Side-chain fit in a minibinder against a GHMP kinase family protein

A phenylalanine on a loop marks this site, lying beside a helical surface where valine and isoleucine mix with charged side chains. It belongs to the target, a GHMP kinase C-terminal domain-containing protein from Protostomia. The binder is a 63-residue minibinder.

Target sequence: MGTVGTFLNRPLNGGHNTLRDVASIDELEQAHDKMSPITYRRAHHVITEIQRTQAGAQALENGDYNEFGRLMYESHESLRTYFEVSCAELDQLVDLARSVDGVFGSRMTGAGFGGCTVTLVKKSSVEKCMETIKNNYKGKASFYQFEPSDGARSIDIKKAE

Starting binder sequence: SIFELEFPVKSSKEGRELARAFAWVLAGGRDDVDIRVYEDRDENGRIIWVLEYVNLRLIFPVQ

Predicted structure:
Amino acid sequence: MGTVGTFLNRPLNGGHNTLRDVASIDELEQAHDKMSPITYRRAHHVITEIQRTQAGAQALENGDYNEFGRLMYESHESLRTYFEVSCAELDQLVDLARSVDGVFGSRMTGAGFGGCTVTLVKKSSVEKCMETIKNNYKGKASFYQFEPSDGARSIDIKKAE
Amino acid sequence: SIFELEFPVKSSKEGRELARAFAWVLAGGRDDVDIRVYEDRDENGRIIWVLEYVNLRLIFPVQ
Repeated sequence: MGTVGTFLNRPLNGGHNTLRDVASIDELEQAHDKMSPITYRRAHHVITEIQRTQAGAQALENGDYNEFGRLMYESHESLRTYFEVSCAELDQLVDLARSVDGVFGSRMTGAGFGGCTVTLVKKSSVEKCMETIKNNYKGKASFYQFEPSDGARSIDIKKAE
Repeated sequence: SIFELEFPVKSSKEGRELARAFAWVLAGGRDDVDIRVYEDRDENGRIIWVLEYVNLRLIFPVQ
């Protein structure tokens, strides 16, 4: 049971199990002129998402929800521009969440076309976040709340069918 | 341990092209690197493209 970009791979103390063998952006750039622009963008997302997966694991270990949220926004932008799997509805949901004080981060999940966003938000700001989306999102949205850790909630927001 | 990550794609052609391009980047022009790229199906019959390199396993499932 895997999910895209999740951390089943947090390295054991530096041994052979690290992600250090994964291609770098420098290596990708050395091959840039030997691949199509579309393939280049996709590979750029894959490389950087692997790096964000590692950085996110560290942020959670440190309890640094602000850094984790920042990485979520970076992931969404990469999904939008480099992997090109977002849409206007998901972008609007992320933008609305971002406008709410107490939201740490938001990004799309799944394939995008029928997917949802996941939003990490302070417990005390959940209702304001939901109200802001209900009042300003041009479509209909469904909300699903989860308590994955102390003091924070994950909100899955799906566009209504 | 194995690092397994999934990156869904829109077609088998896209999955193949991405997996092969990533393998080429990882090889860096070397011919002694053990990289496997292949098409497979998951437990639901969905087409996937798989790249295996050292302890990394990248999966490009076709949506």

That phenylalanine is target F83. In the starting design it meets binder F7, from the first strand, and binder L18, from the first helix. The same binder helix carries E14, which forms a salt bridge with target R42, and continues through F22, W24, V25 and L26, all resting against the target. Every structure and outcome here is computed, and none has been measured. Each trial makes one swap in the template, meaning the best design so far, and is judged against it.

Trial 1 makes N55→T in a binder loop and is predicted to impair binding. The asparagine only grazes target N17 and T18, and the threonine variant cannot be placed reliably on the target. So light a contact explains little. Asparagine tolerates backbone angles that a β-branched residue finds difficult, so the cost may lie in the shape of the loop.

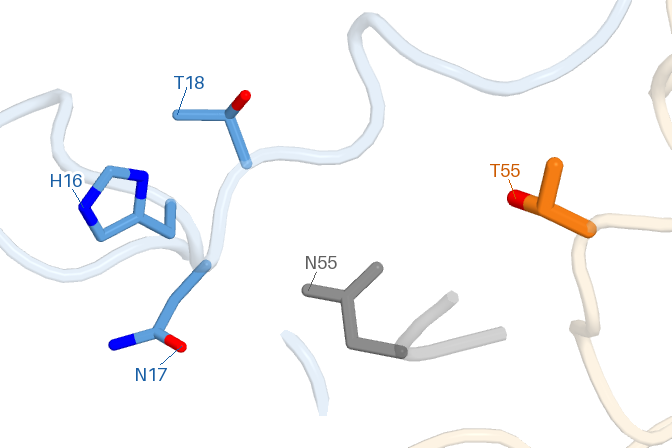
N55→T, laid onto the earlier design's pose near target H16, N17 and T18, with the old side chain in gray, the new one in orange and target residues in blue. Dashes in these pictures mark polar contacts in a single prediction; the discussion ignores those that don't recur across predictions.

In trial 2, F3→I on the first strand is predicted to be neutral. The phenylalanine lies against target N9, T18 and L19, while the position of the isoleucine variant is uncertain. The ring seems dispensable here, but replacing it brings no advantage, and the template keeps F3.

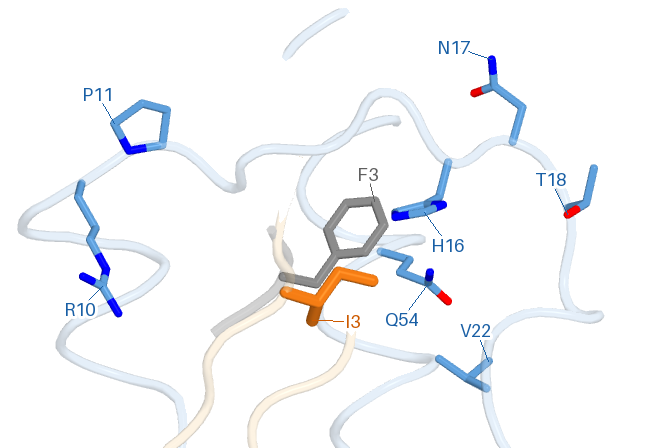
F3→I, with target residues including R10, P11, N17 and T18.

With F7→Y in trial 3, predicted affinity falls. Binder F7 nestles among target V4, H45, V46, E49 and F83. Tyrosine adds only a hydroxyl, but that group needs both room and a hydrogen-bond partner, and this patch may not provide them. The variant has no dependable pose in which to check that idea.

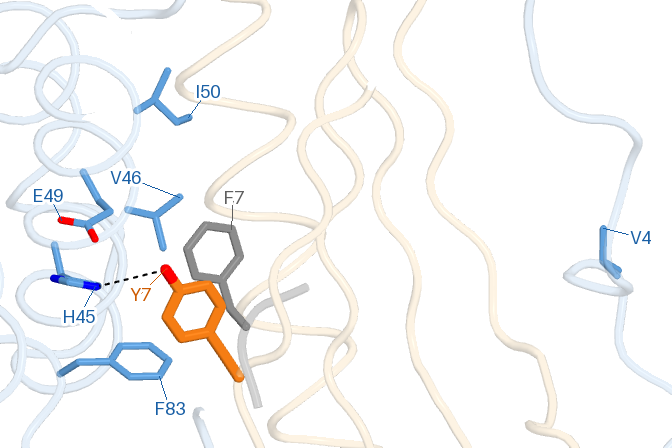
F7→Y among target V4, H45, V46, E49, I50 and F83.

Trial 4 puts V54→K in a binder loop and is predicted to improve binding. Neither side chain holds a lasting contact with the target, so the contacts do not explain the gain. Lysine may simply suit an exposed loop better than valine, or it may feel a distant attraction to target D21. K54 joins the template.

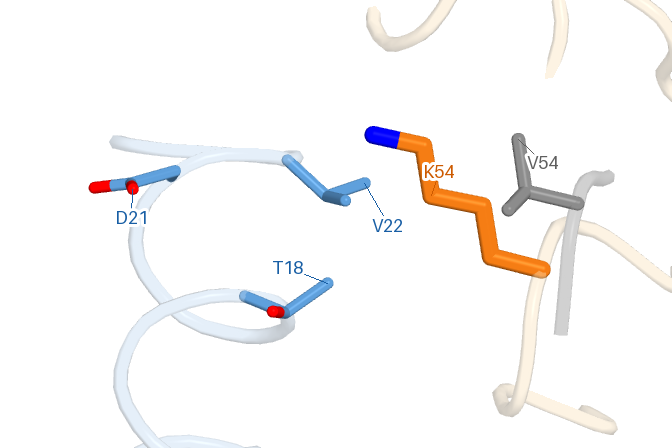
V54→K, with target T18, D21 and V22.

Trial 5, Y53→F on the third strand, is predicted to destabilize the complex. The tyrosine leans on target V22, and without its hydroxyl the model settles on no trustworthy arrangement of the two chains. No hydrogen bond to the target accounts for the loss, so its cause stays open. The template retains Y53.

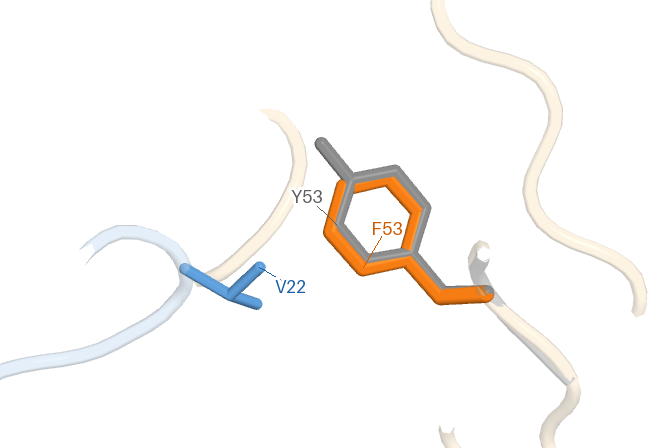
Y53→F, laid onto the earlier design's pose beside target V22.

In trial 6 the swap is W24→L, on the first helix, and predicted affinity rises sharply. Tryptophan touches target A31 and K34, whereas leucine touches only K34. Since the smaller residue does better with less contact, I suspect the bulky indole keeps the helix from seating comfortably. L24 is carried forward along with K54.

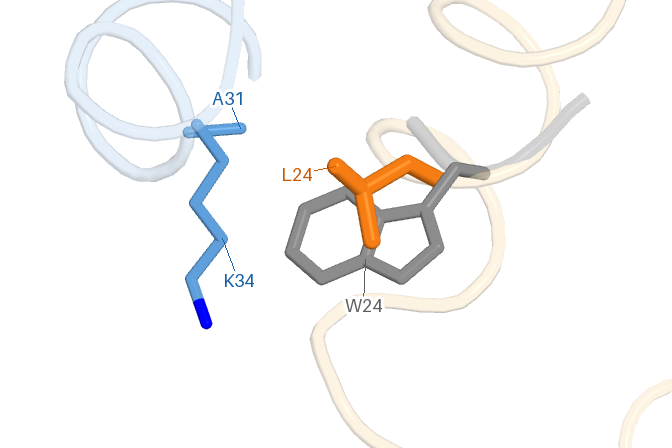
W24→L beside target A31 and K34.

Q63→S, at the binder's C terminus, leaves predicted affinity about where it was in trial 7. Glutamine reaches target A111, and the shorter serine has no persistent partner. That contact appears to be worth little, as is common at a mobile chain end. Q63 stays.

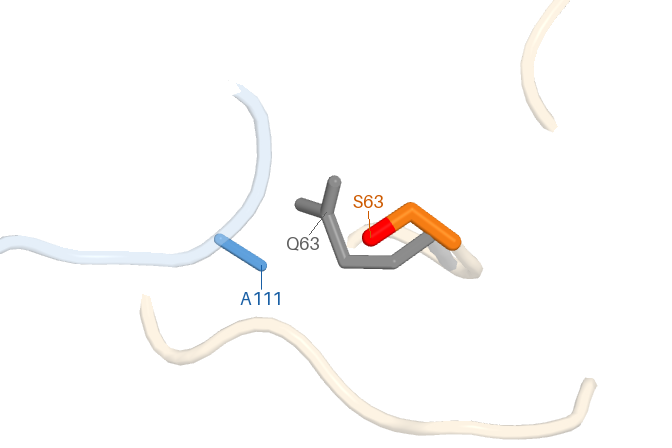
Q63→S near target A111.

Trial 8 makes F22→V on the first helix and is predicted to stabilize the complex greatly. The phenylalanine sits on target V46 and I47; the valine sits on A43 and V46, and the binder shifts its pose. Binder L18 now reaches target V46, binder L24 reaches target A31, and binder V25 reaches target I47. The likely reading is that the ring props the two surfaces apart, while a compact hydrophobic residue lets neighbors along the helix settle in. The template takes this valine.

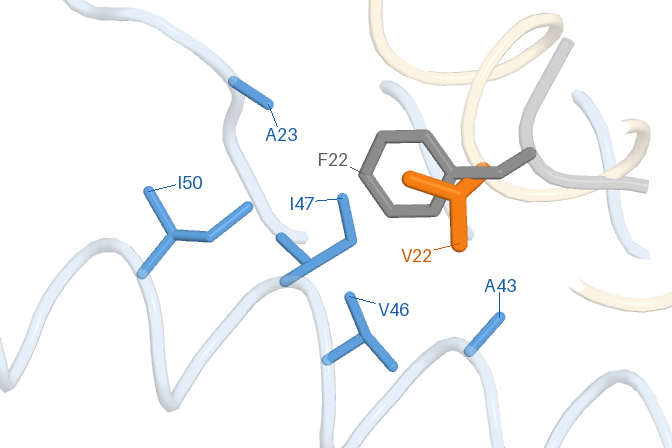
F22→V, with target A23, A43, V46, I47 and I50.

Trial 9 applies F7→Y to this template, and predicted affinity falls steeply. Phenylalanine contacts target H45, V46, E49 and F83. Tyrosine keeps the others but loses E49, and it gains no hydrogen bond to the target. This fits a ring nudged out of place by a hydroxyl that gives up water for nothing in return. Tyrosine is disfavored in both backgrounds, and F7 remains.

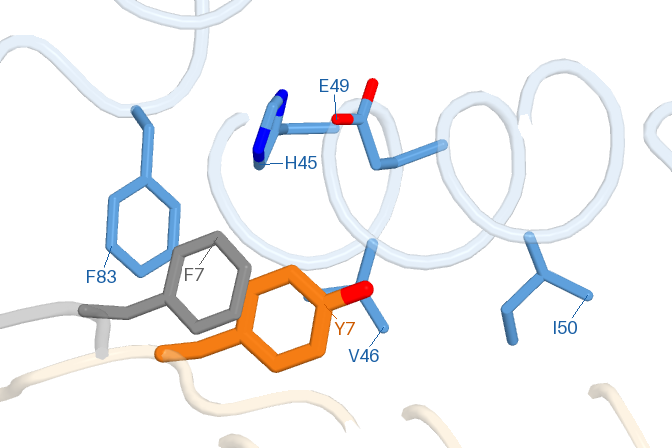
F7→Y among target H45, V46, E49, I50 and F83.

In trial 10, Y53→F on the current template is predicted to be neutral. Either ring rests against target V22, so the hydroxyl is unnecessary for that contact. The same swap carries a penalty in trial 5, before the two helix changes, which shows how an outcome can depend on the rest of the design. Tyrosine is kept.

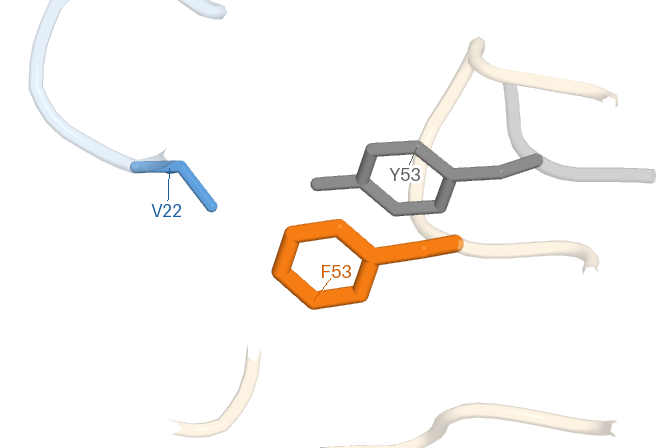
Y53→F beside target V22.

Trial 11 places L58→K on the fourth strand, and the design is much less likely to bind, by the model. Leucine covers target I50, pairing one aliphatic side chain with another. The lysine variant yields no reliable placement, plausibly because its charge would have to shed water against a nonpolar surface. The template keeps L58.

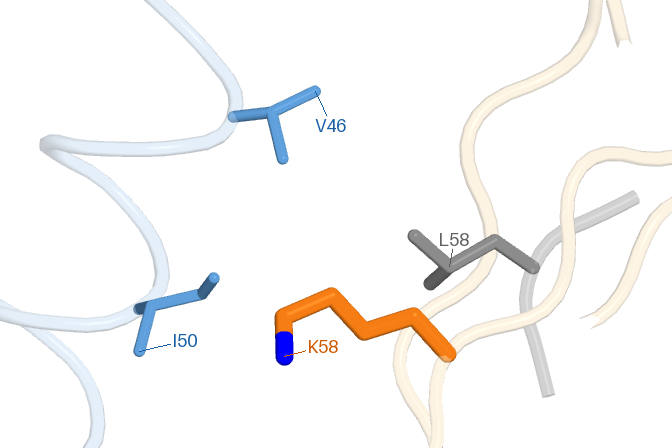
L58→K, with target V46 and I50.

R16→K, on the first helix, leaves predicted binding essentially unchanged in trial 12. Neither residue engages the target consistently, and both carry a positive charge, so the interface probably senses little difference. R16 stays in place.

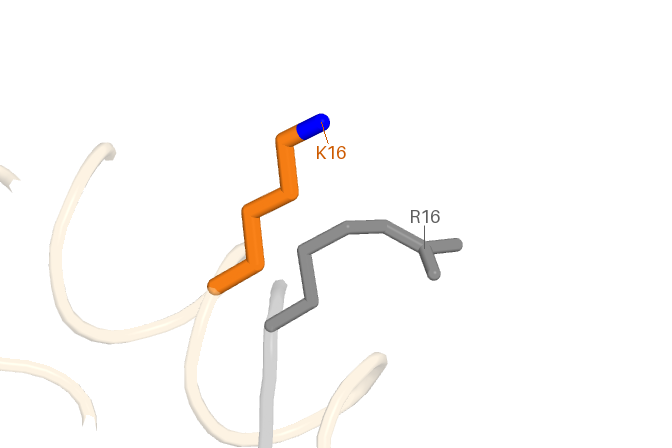
R16→K, with no target residue close enough to be drawn.

Trial 13 makes L24→D and is predicted to be neutral. Leucine lies against target A31 and K34, while aspartate keeps no regular contact, even with the oppositely charged K34. Binder L18 also lets go of target V46, and binder L26 of target V22. That these losses are tolerated suggests that the gain in trial 6 comes mainly from removing tryptophan, with leucine's own contacts adding little. The template still carries L24.

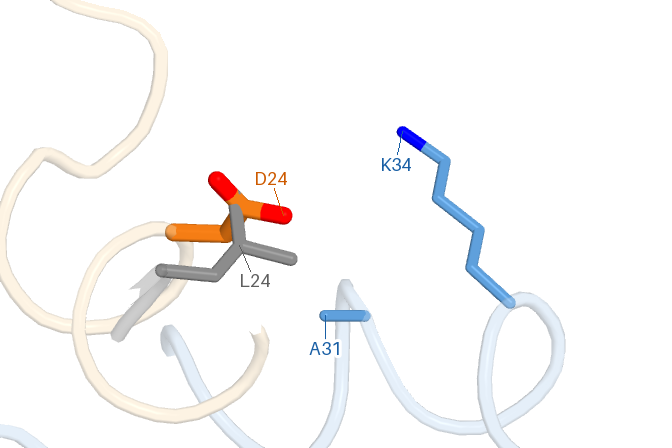
L24→D beside target A31 and K34.

In trial 14, L18→F on the first helix is predicted to impair binding. Leucine fits among target R42, A43, V46 and F83, whereas phenylalanine lies against T39 and R42. The pose shifts, giving binder E17 a hydrogen bond to target T39 and parting binder L26 from target V22. The ring is apparently the wrong size or shape for leucine's niche, and the new hydrogen bond does not make up the difference. The swap is dropped.

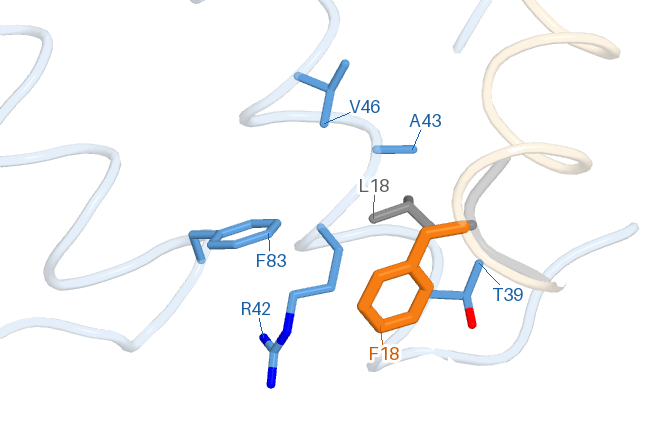
L18→F among target T39, R42, A43, V46 and F83.

Trial 15, F7→V, is predicted to be deleterious. Valine still touches target V46 and F83 but falls short of H45 and E49. Together with the tyrosine results, this suggests a position that needs both the reach of a ring and a nonpolar tip. The very substitution that is favored at binder position 22 is costly here, and F7 is retained.

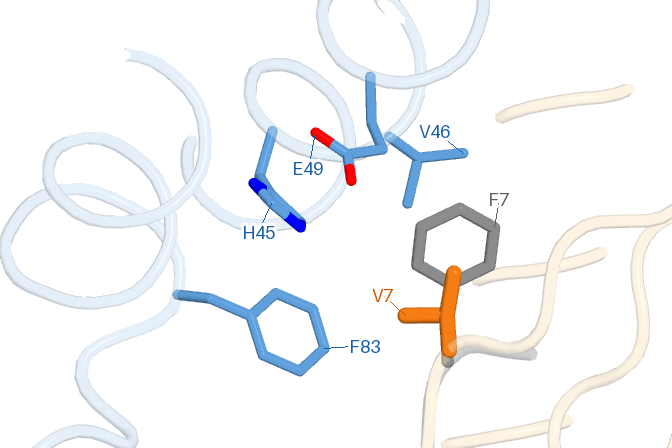
F7→V, with target H45, V46, E49 and F83.

With L18→Q in trial 16, predicted affinity falls a long way. Glutamine lies along target T39 and R42, giving up A43, V46 and F83. Binder K54 gains a salt bridge to target D21, but binder L26 and Y53 both lose target V22. Glutamine is near leucine in size, so the likely problem is its polar amide, which suits the hydrophobic niche poorly. The template is unchanged.

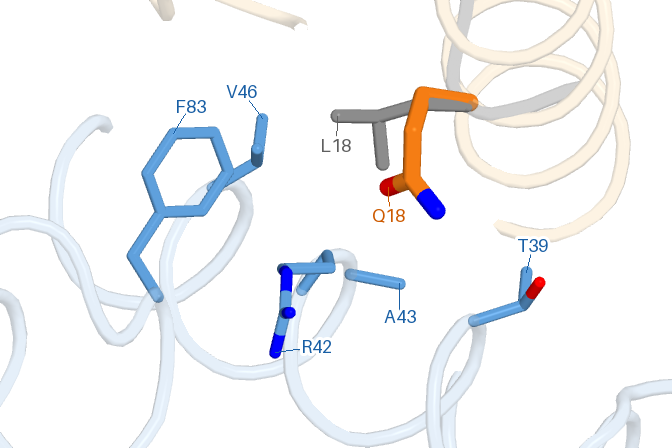
L18→Q among target T39, R42, A43, V46 and F83.

Trial 17 makes L18→A and is predicted to destabilize the complex severely. Of leucine's partners, alanine merely brushes target R42. Binder K54 pairs with target D21 and binder F60 meets target V46, while binder F3, Y53 and L56 come away from target T53, V22 and I50, respectively. A methyl group presumably leaves the niche empty. All three replacements for L18 lose target A43, V46 and F83 at this position, and phenylalanine may suffer least because it still offers a sizable nonpolar surface. L18 stays.

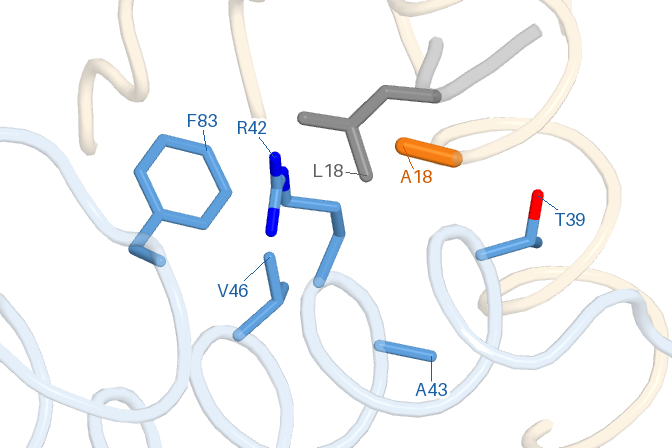
L18→A, with target T39, R42, A43, V46 and F83.

The best design overall is the template from trial 8, carrying F22→V/W24→L/V54→K. Its predicted binding is far better than that of the starting design, and its interface is modelled with confidence.

Final binder sequence: SIFELEFPVKSSKEGRELARAVALVLAGGRDDVDIRVYEDRDENGRIIWVLEYKNLRLIFPVQ

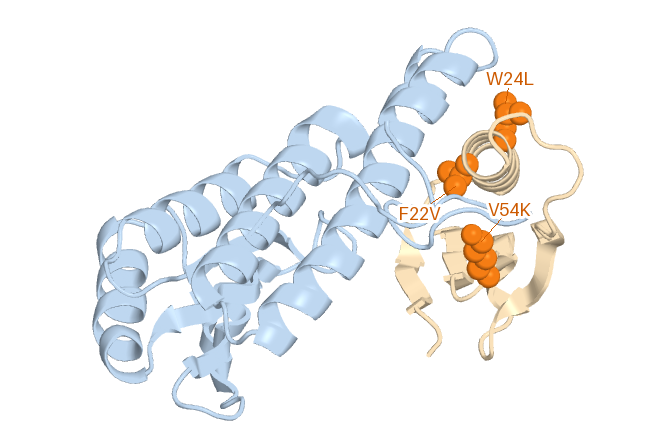
The whole final complex, with the target in pale blue, the binder in pale orange and the side chains of F22→V/W24→L/V54→K as orange spheres.

For this target, the predictions favor a hydrophobic face whose side chains are closely matched in size to the surface around target V46 and F83. Binder positions 7 and 18 carry its center: phenylalanine at 7, spanning target H45, V46, E49 and F83, and leucine at 18, fitting among target R42, A43, V46 and F83. Beside them, the predictions favor a compact valine at binder position 22, over target A43 and V46, and leucine at 58, against target I50. Binder A21, V25, L26 and L56 extend the nonpolar face, although no swap tests them.

The edges look more forgiving. Binder position 24 accepts leucine or aspartate, the loop does better with lysine at 54 and asparagine at 55, and tyrosine is the safer choice at 53. By the model, the things to avoid are bulky aromatics at helix positions 18, 22 and 24, undersized residues at 7 and 18, and polar or charged groups at 7, 18 and 58.